# Minibinder design against a Halorubrum distributum cupin

Target, a cupin from Halorubrum distributum (possibly a single domain of the protein): MDVIRIDEISEENRGEYSIKRLFTEQLEHDVENVGFYRTLIPEGNKVAKHHHENLDEVLYFLTDGIVETDEEIIEFNTGDSMVLKKGDNHEIRAENGEVRLIAVKLPNHKEDKTMASS

Starting binder: NREEEELEGLAQAMLIVAQILYRKGDIKATRRFLEFTRRKFKGKAGPEFRRELNYQLSIAEAEEDSQ

Co-folded model of the target and the binder:
């Protein structure tokens, strides 16, 4: 039995935001592992626009938040989720208070992040 | 309570993951992930979450058996 105690997990600082690696799990077949992250974005900060090439991602909002894609700006409320596929550019912004969300990577490719440069 | 909110969010995120695996057609991974989820949340989840999780498990088990 594996119990996940969120307060025992170290905060990893990424400059403008921080994450906790809640767990990874080795699964059989095409999903070798799954990455679950709690993302905390302090007010005024953002996760800069990027996409993933070799994973699907789910965002589950614990607070309100804003996501900008290539096509639109989307407002999210607590409990809303978003499924991101290969190449889906997204920027997550904390405009009206701290944003917290659960990010899930399928599979968990730690370094699969492609910045959307200007 | 922040900790309770984050645990509830994780539970919902795990159900979303199960749906993604199911839609990709990986029924074996779907069943294994749902069983893992049930174990992780044993004694911690409300009845609606447990019913939904067991429902999805029964669907995945039935599809796997009909192979």
């Amino acid at each position: 039995m594996d119990v996940i105690r969120i307060d025992e997990i170290s905060e990893e600082n990424r400059g403008e935001y921080s994450i906790k690696r809640l767990f990874t799990e080795q699964l059989e077949h095409d999903v070798e592992n799954v990455g679950f992250y709690r993302t905390l974005i302090p007010e005024g900060n953002k996760v800069a626009k990027h996409h993933h090439e070799n994973l699907d991602e789910v965002l589950y909002f614990l607070t309100d938040g804003i996501v900008e894609t290539d096509e639109e700006i989307i407002e999210f409320n607590t409990g809303d989720s978003m499924v991101l596929k290969k190449g889906d550019n997204h920027e997550i912004r904390a405009e009206n208070g701290e944003v917290r969300l659960i990010a899930v990577k399928l599979p968990n490719h730690k370094e699969d992040k492609t910045m959307a440069s200007s | 309570n922040r900790e309770e909110e984050e645990l509830e969010g994780l539970a919902q995120a795990m159900l979303i993951v199960a749906q993604i695996l199911y839609r990709k057609g990986d029924i074996k991974a779907t069943r294994r992930f749902l069983e893992f989820t049930r174990r992780k949340f044993k004694g911690k989840a409300g009845p609606e979450f447990r019913r939904e999780l067991n429902y999805q498990l029964s669907i995945a088990e039935a599809e796997e058996d009909s192979q």

None of these binders has been made or assayed, so every structure and binding effect described here is a prediction.

Candidate 1. A13L, M14E and F36R together are predicted to diminish binding relative to the starting binder, the first baseline. There, A13 and M14 of helix 1 rest against target I102 and F36, while the binder's own F36, in helix 2, meets target F23. The candidate cannot be placed reliably, possibly because it brings charges and extra bulk to a hydrophobic surface.

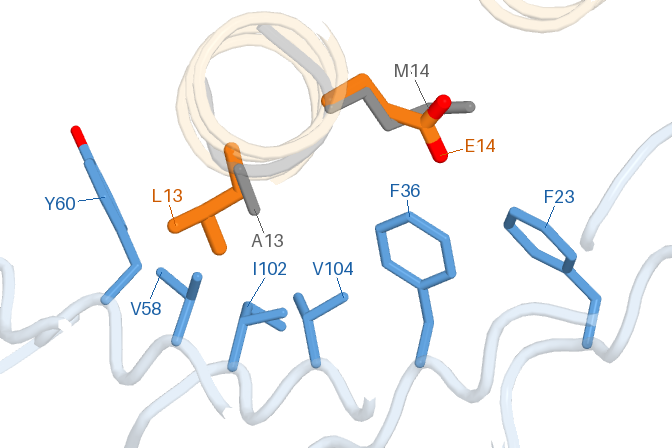
A13L and M14E overlaid on the earlier pose near target F23, F36 and I102, with old side chains gray, new ones orange and target residues blue. Only one of the repeated predictions is pictured each time, with dashes for its possible hydrogen bonds; the description keeps to bonds found in a majority of the models.

Candidate 2. The calculation disfavors R2Y, G9E and R32S, and leaves the pose uncertain. In the baseline, R2 (helix 1) and R32 (helix 2) form salt bridges with target E98 and E28, which neither replacement can make. G9 skims target Y60, L62 and I102, where glutamate may lack room.

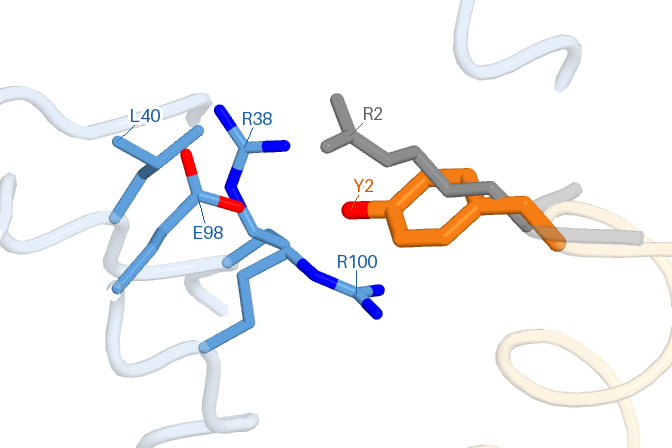
R2Y overlaid on the earlier pose, with target R38, L40, E98 and R100.

Candidate 3. With E5Q, A13Q and K24I, all in helix 1, predicted binding diminishes. No dependable pose emerges. The substitutions remove the charges that pair E5 with target R100 and K24 with target D56, and put a longer, polar side chain where A13 meets target I102.

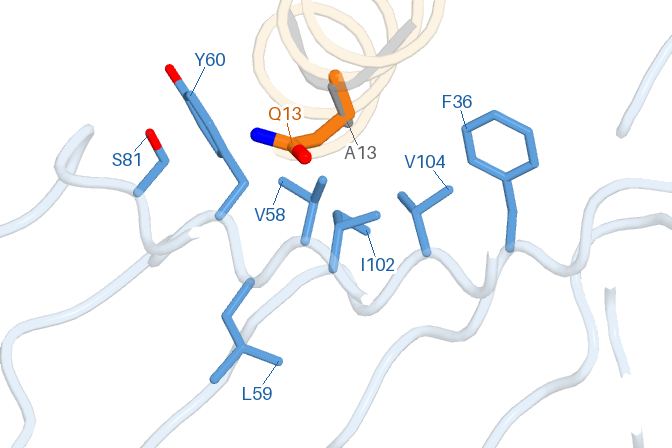
A13Q overlaid on the earlier pose, with target residues including V58, Y60 and I102.

Candidate 4. E5A alone leaves predicted binding about the same, and the baseline stays. The salt bridge to target R100 gives way to a faint contact with target L62, suggesting that this ion pair contributes little.

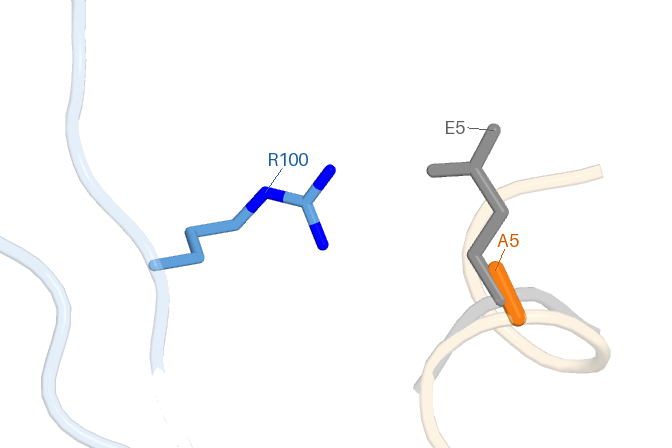
E5A with target R100.

Candidate 5. A11G is favored by the calculation and becomes the baseline. Neither alanine nor glycine at this helix 1 position makes a lasting contact with the target. Glycine usually makes a helix less stable, and the contacts do not explain the gain.

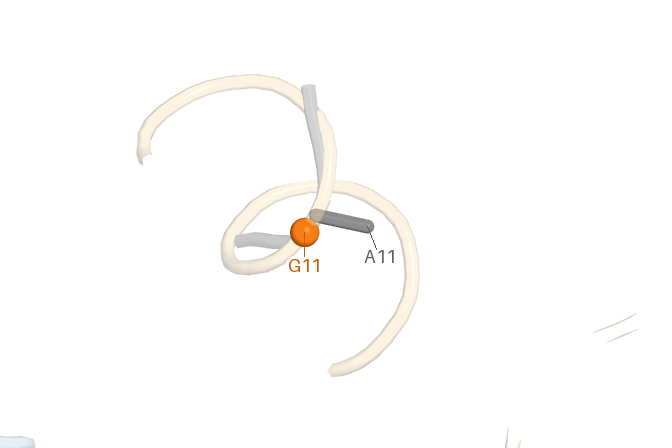
A11G, with no target residue near enough to be drawn.

Candidate 6. E6Q, R39Y and K40M are predicted to diminish binding sharply, and the pose becomes uncertain. Baseline E6, in helix 1, lies against target I6 and L62 and forms salt bridges with target R38 and R100. In helix 2, R39 and K40 pair with target E28 and D2. All these charges go at once, so their contributions cannot be separated.

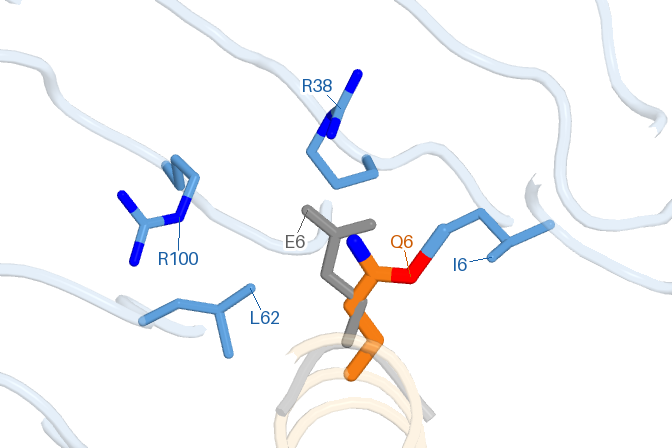
E6Q with target I6, R38, L62 and R100.

Candidate 7. The helix 1 set E3Y, E6S and L10F is strongly disfavored by the calculation, with no reliable placement. Losing E3 should ease repulsion from target D7, but serine is too short and neutral to replace E6 at the target arginines. Phenylalanine may also crowd the spot where L10 meets target F36.

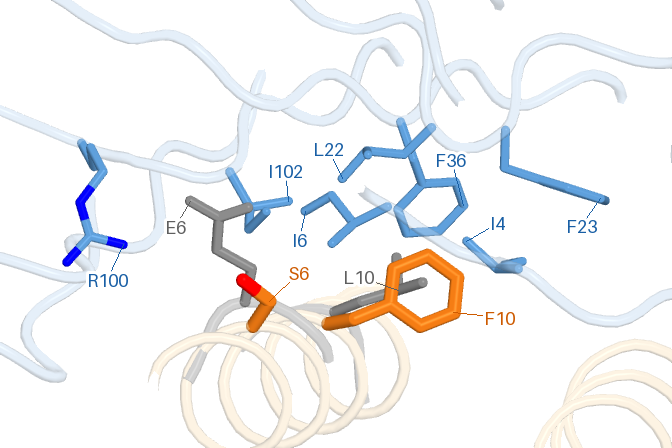
E6S and L10F overlaid on the earlier pose, with target residues including F23, F36 and R100.

Candidate 8. For E6L, F36A and K40E, predicted binding diminishes greatly, and the binder's position is unclear. Leucine cannot form the salt bridges of E6, and alanine lacks the ring that binder F36 sets against target F23 and L27. K40E turns the attraction to target D2 into a likely repulsion.

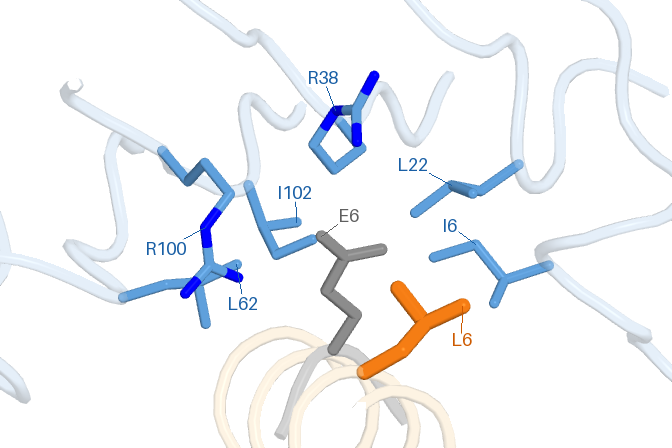
E6L overlaid on the earlier pose, with target residues including R38, L62 and R100.

Candidate 9. R2E, K28R and R32Q are predicted to boost binding, and all are carried forward. E2 still lies along target R100, now with a complementary charge, but faces a like charge at target E98 where R2 had a salt bridge. Q32 gives up a salt bridge, in this baseline to target D30, and position 28 in helix 2 stays clear of the target. Binder L10 gains contact with target I102. No single substitution can be credited.

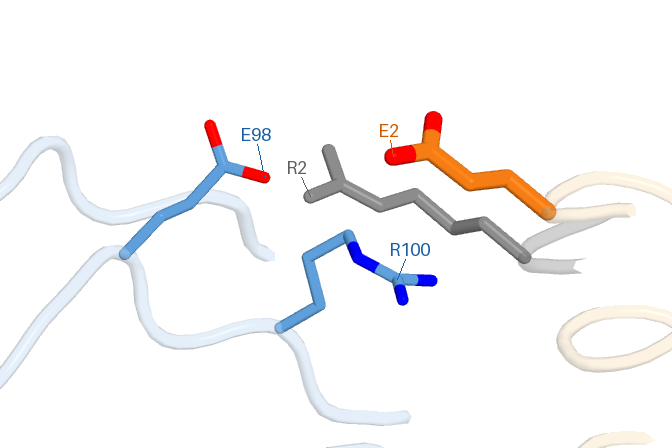
R2E with target E98 and R100, the old binder overlaid on the new pose.

Candidate 10. The calculation is indifferent to E5Q, Q19R and Y55A, so they are not kept. Q5 trades the salt bridge with target R100 for contact with target L62 and a hydrogen bond to its backbone, while L10 loses target I102. Positions 19 (helix 1) and 55 (helix 3) do not engage the target before or after. The charge at position 5 again looks dispensable.

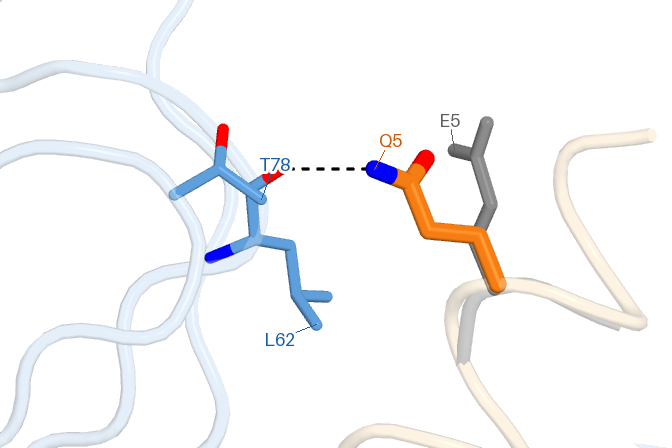
E5Q with target L62 and T78, the old binder overlaid on the new pose.

Candidate 11. E2R, K24Y and E52M are heavily disfavored by the calculation, and no pose is trustworthy. E2R restores the starting residue beside target E98 and R100. Baseline K24 only grazes target V31, and E52 in helix 3 has no stable target contact, so the old contacts do little to explain the loss.

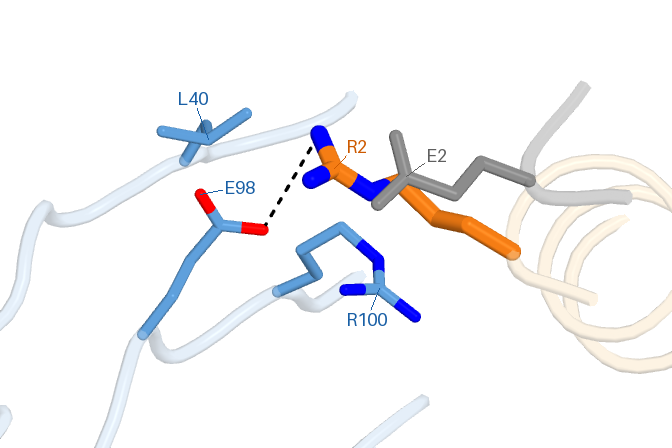
E2R with target L40, E98 and R100.

Candidate 12. F36A on its own is predicted to diminish binding severely. Neither side chain holds a target contact in this comparison, although the ring meets target F23 in earlier baselines. The contacts therefore offer no explanation. One inference is that the ring supports the binder's fold or the placement of helix 2.

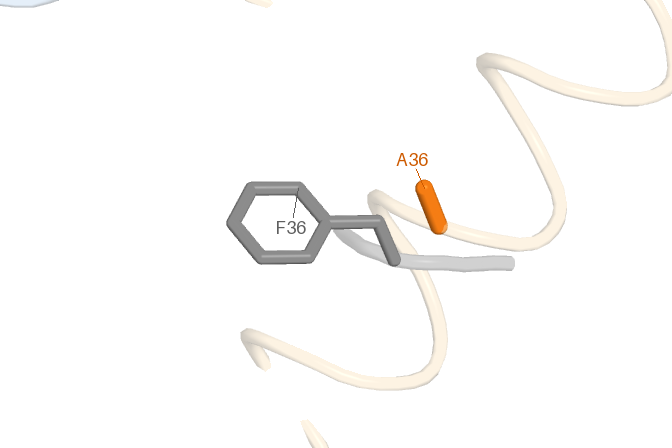
F36A, with no target residue near enough to be drawn.

Candidate 13. E2R, Q12H and D26Y are favored by the calculation, giving a new baseline. R2 regains its salt bridge with target E98, and H12 in helix 1 keeps the contact that glutamine made with target Y60. In the loop after that helix, Y26 reaches target V31, whereas aspartate had no lasting partner. Binder I20 and F33 pick up target L106 and E25. Since E2R also appears in candidate 11, the accompanying substitutions probably matter more than this charge.

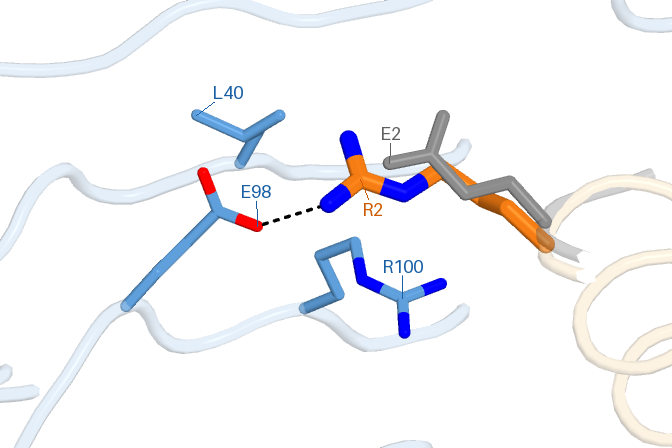
E2R with target L40, E98 and R100, the old binder overlaid on the new pose.

Candidate 14. V17T and K24R, both in helix 1, boost predicted binding and join the baseline. T17 keeps valine's contact with target F36 but loses target V104 and L106, and I16 loses target V58. Where lysine only brushed target D56, R24 forms a salt bridge with it, despite the nearby positive charge of target K85. Arginine's reach may outweigh the lost packing, though neither substitution is examined alone.

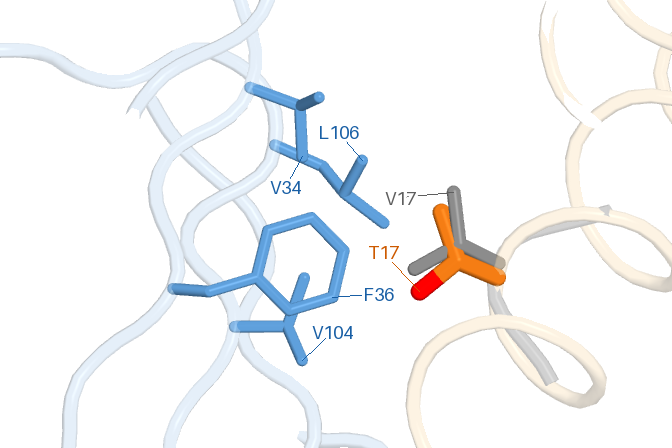
V17T with target V34, F36, V104 and L106.

Candidate 15. The calculation disfavors R2G, I16L and T17Y. G2 loses the salt bridge to target E98 and nearly all contact with target R100. L16 meets target Y60 as isoleucine did, Y17 extends beyond target F36 to V34 and L106, and A13 gains target Y60. The wider hydrophobic contact may not make up for the missing side chain at position 2, or tyrosine may fit poorly.

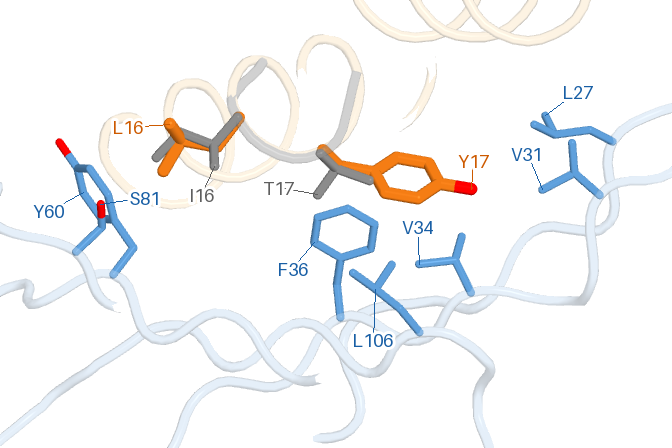
T17Y and I16L with target residues including V34, F36, Y60 and L106.

Candidate 16. With E3Y, E6K and K44H, binding is predicted to diminish steeply. Y3 loses glutamate's hydrogen bonds to the backbone of target I6 and D7. K6 touches target I6 but loses L62, R38 and R100, and binder R2 and E5 lose their salt bridges too. Loop position 44 remains marginal. A13, I16 and T17 gain contacts, yet the start of helix 1 loses its hold, plausibly because the target arginines repel lysine.

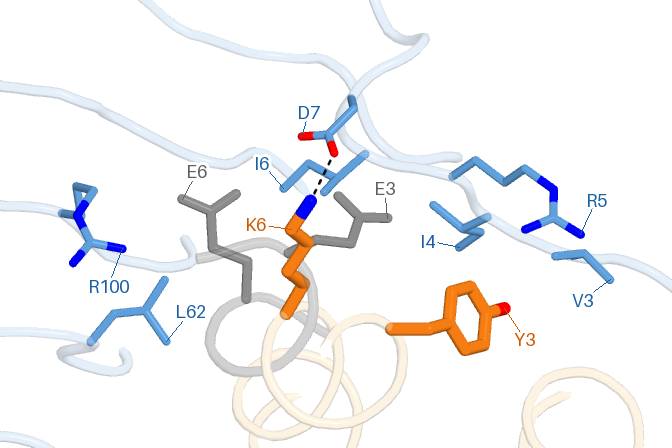
E6K and E3Y with target residues including I6, D7, L62 and R100.

Candidate 17. G9K, L10R and Q32E are strongly disfavored by the calculation, which finds no convincing pose. Baseline L10 sits among target L22, F23, F36 and I102, a hydrophobic patch likely to reject arginine, and lysine may crowd target Y60 and L62 at position 9. Q32 hydrogen-bonds to target E28, which would tend to repel glutamate.

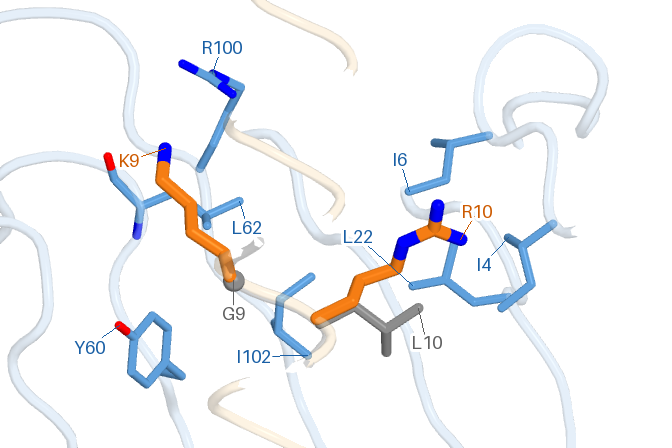
L10R and G9K overlaid on the earlier pose, with target residues including L22, Y60 and I102.

Candidate 18. Q32K and F33L, in helix 2, leave predicted binding essentially unchanged and are not adopted. K32 exchanges the hydrogen bond to target E28 for one to the backbone of target Q26, and lies against target L27. L33 keeps target F36 but loses L27, as does binder L21, while T17 gains target V104 and L106. Gains and losses appear to balance.

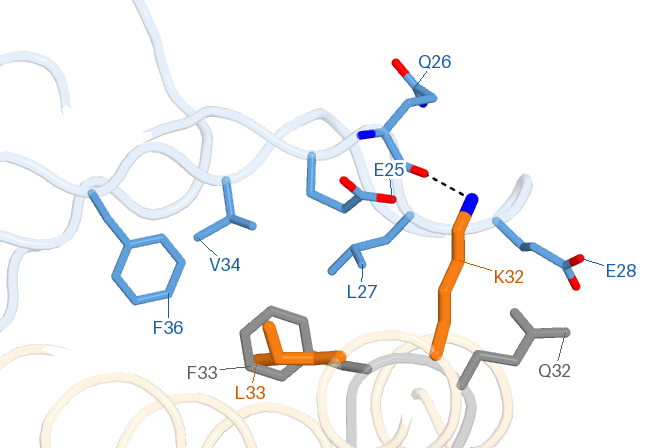
Q32K and F33L with target residues including Q26, L27, E28 and F36.

Candidate 19. A13M and F36H are predicted to diminish binding greatly. M13 spreads beyond target I102 to F36, V58, L59, Y60 and V104, but L10, I16 and L21 lose target I102, Y60 and L27, respectively. H36 gains a hydrogen bond to target E25 and loses target F23. Methionine may wedge the surfaces apart, and histidine may be too polar to stand in for phenylalanine.

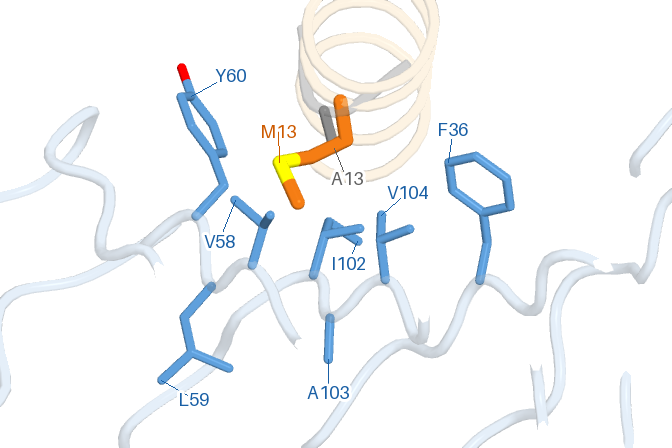
A13M with target residues including F36, V58, Y60, I102 and V104.

The best design is candidate 14, which carries A11G, Q12H, V17T, K24R, D26Y, K28R and R32Q. The calculation favors it strongly over the starting binder and models its interface with confidence.

Final binder: NREEEELEGLGHAMLITAQILYRRGYIRATRQFLEFTRRKFKGKAGPEFRRELNYQLSIAEAEEDSQ

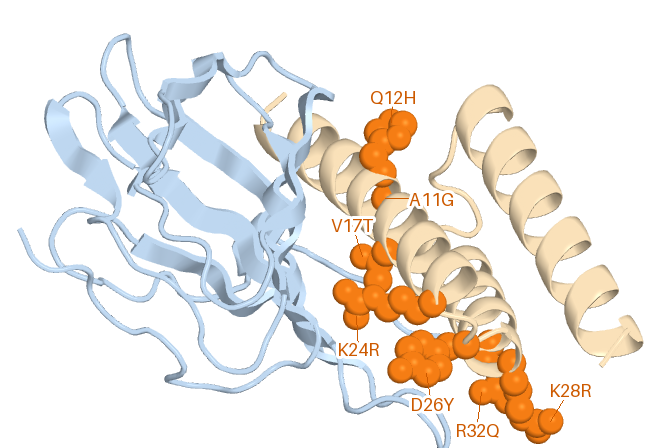
The final complex, with the target pale blue, the binder pale orange and side chains that differ from the start as orange spheres.

The predictions favor a binder that lays a mostly hydrophobic helix face across the target's strands. Binder L10 and M14 cover target F23 and F36, A13 meets I102, H12 and I16 meet Y60, and T17 and I20 reach F36 and L106. L21, Y26 and F33 extend the cover to target L27 and V31. Small residues appear to suit positions 9 and 13, and glycine is favored over alanine at 11. Phenylalanine is preferred at binder position 36, where the isolated change to alanine is very costly.

Around this core, the predictions favor glutamate at position 6, facing target R38 and R100, and arginine at 24, facing target D56. Every candidate that replaces E6 fares much worse, though always with other substitutions present. Position 5 tolerates neutral residues, position 2 appears in improved designs with either charge, and position 32 accepts glutamine or lysine. The changes to avoid are charges in the hydrophobic center, added bulk at 9, 10 or 13, and loss of binder E6 or F36, even when the replacement makes new contacts.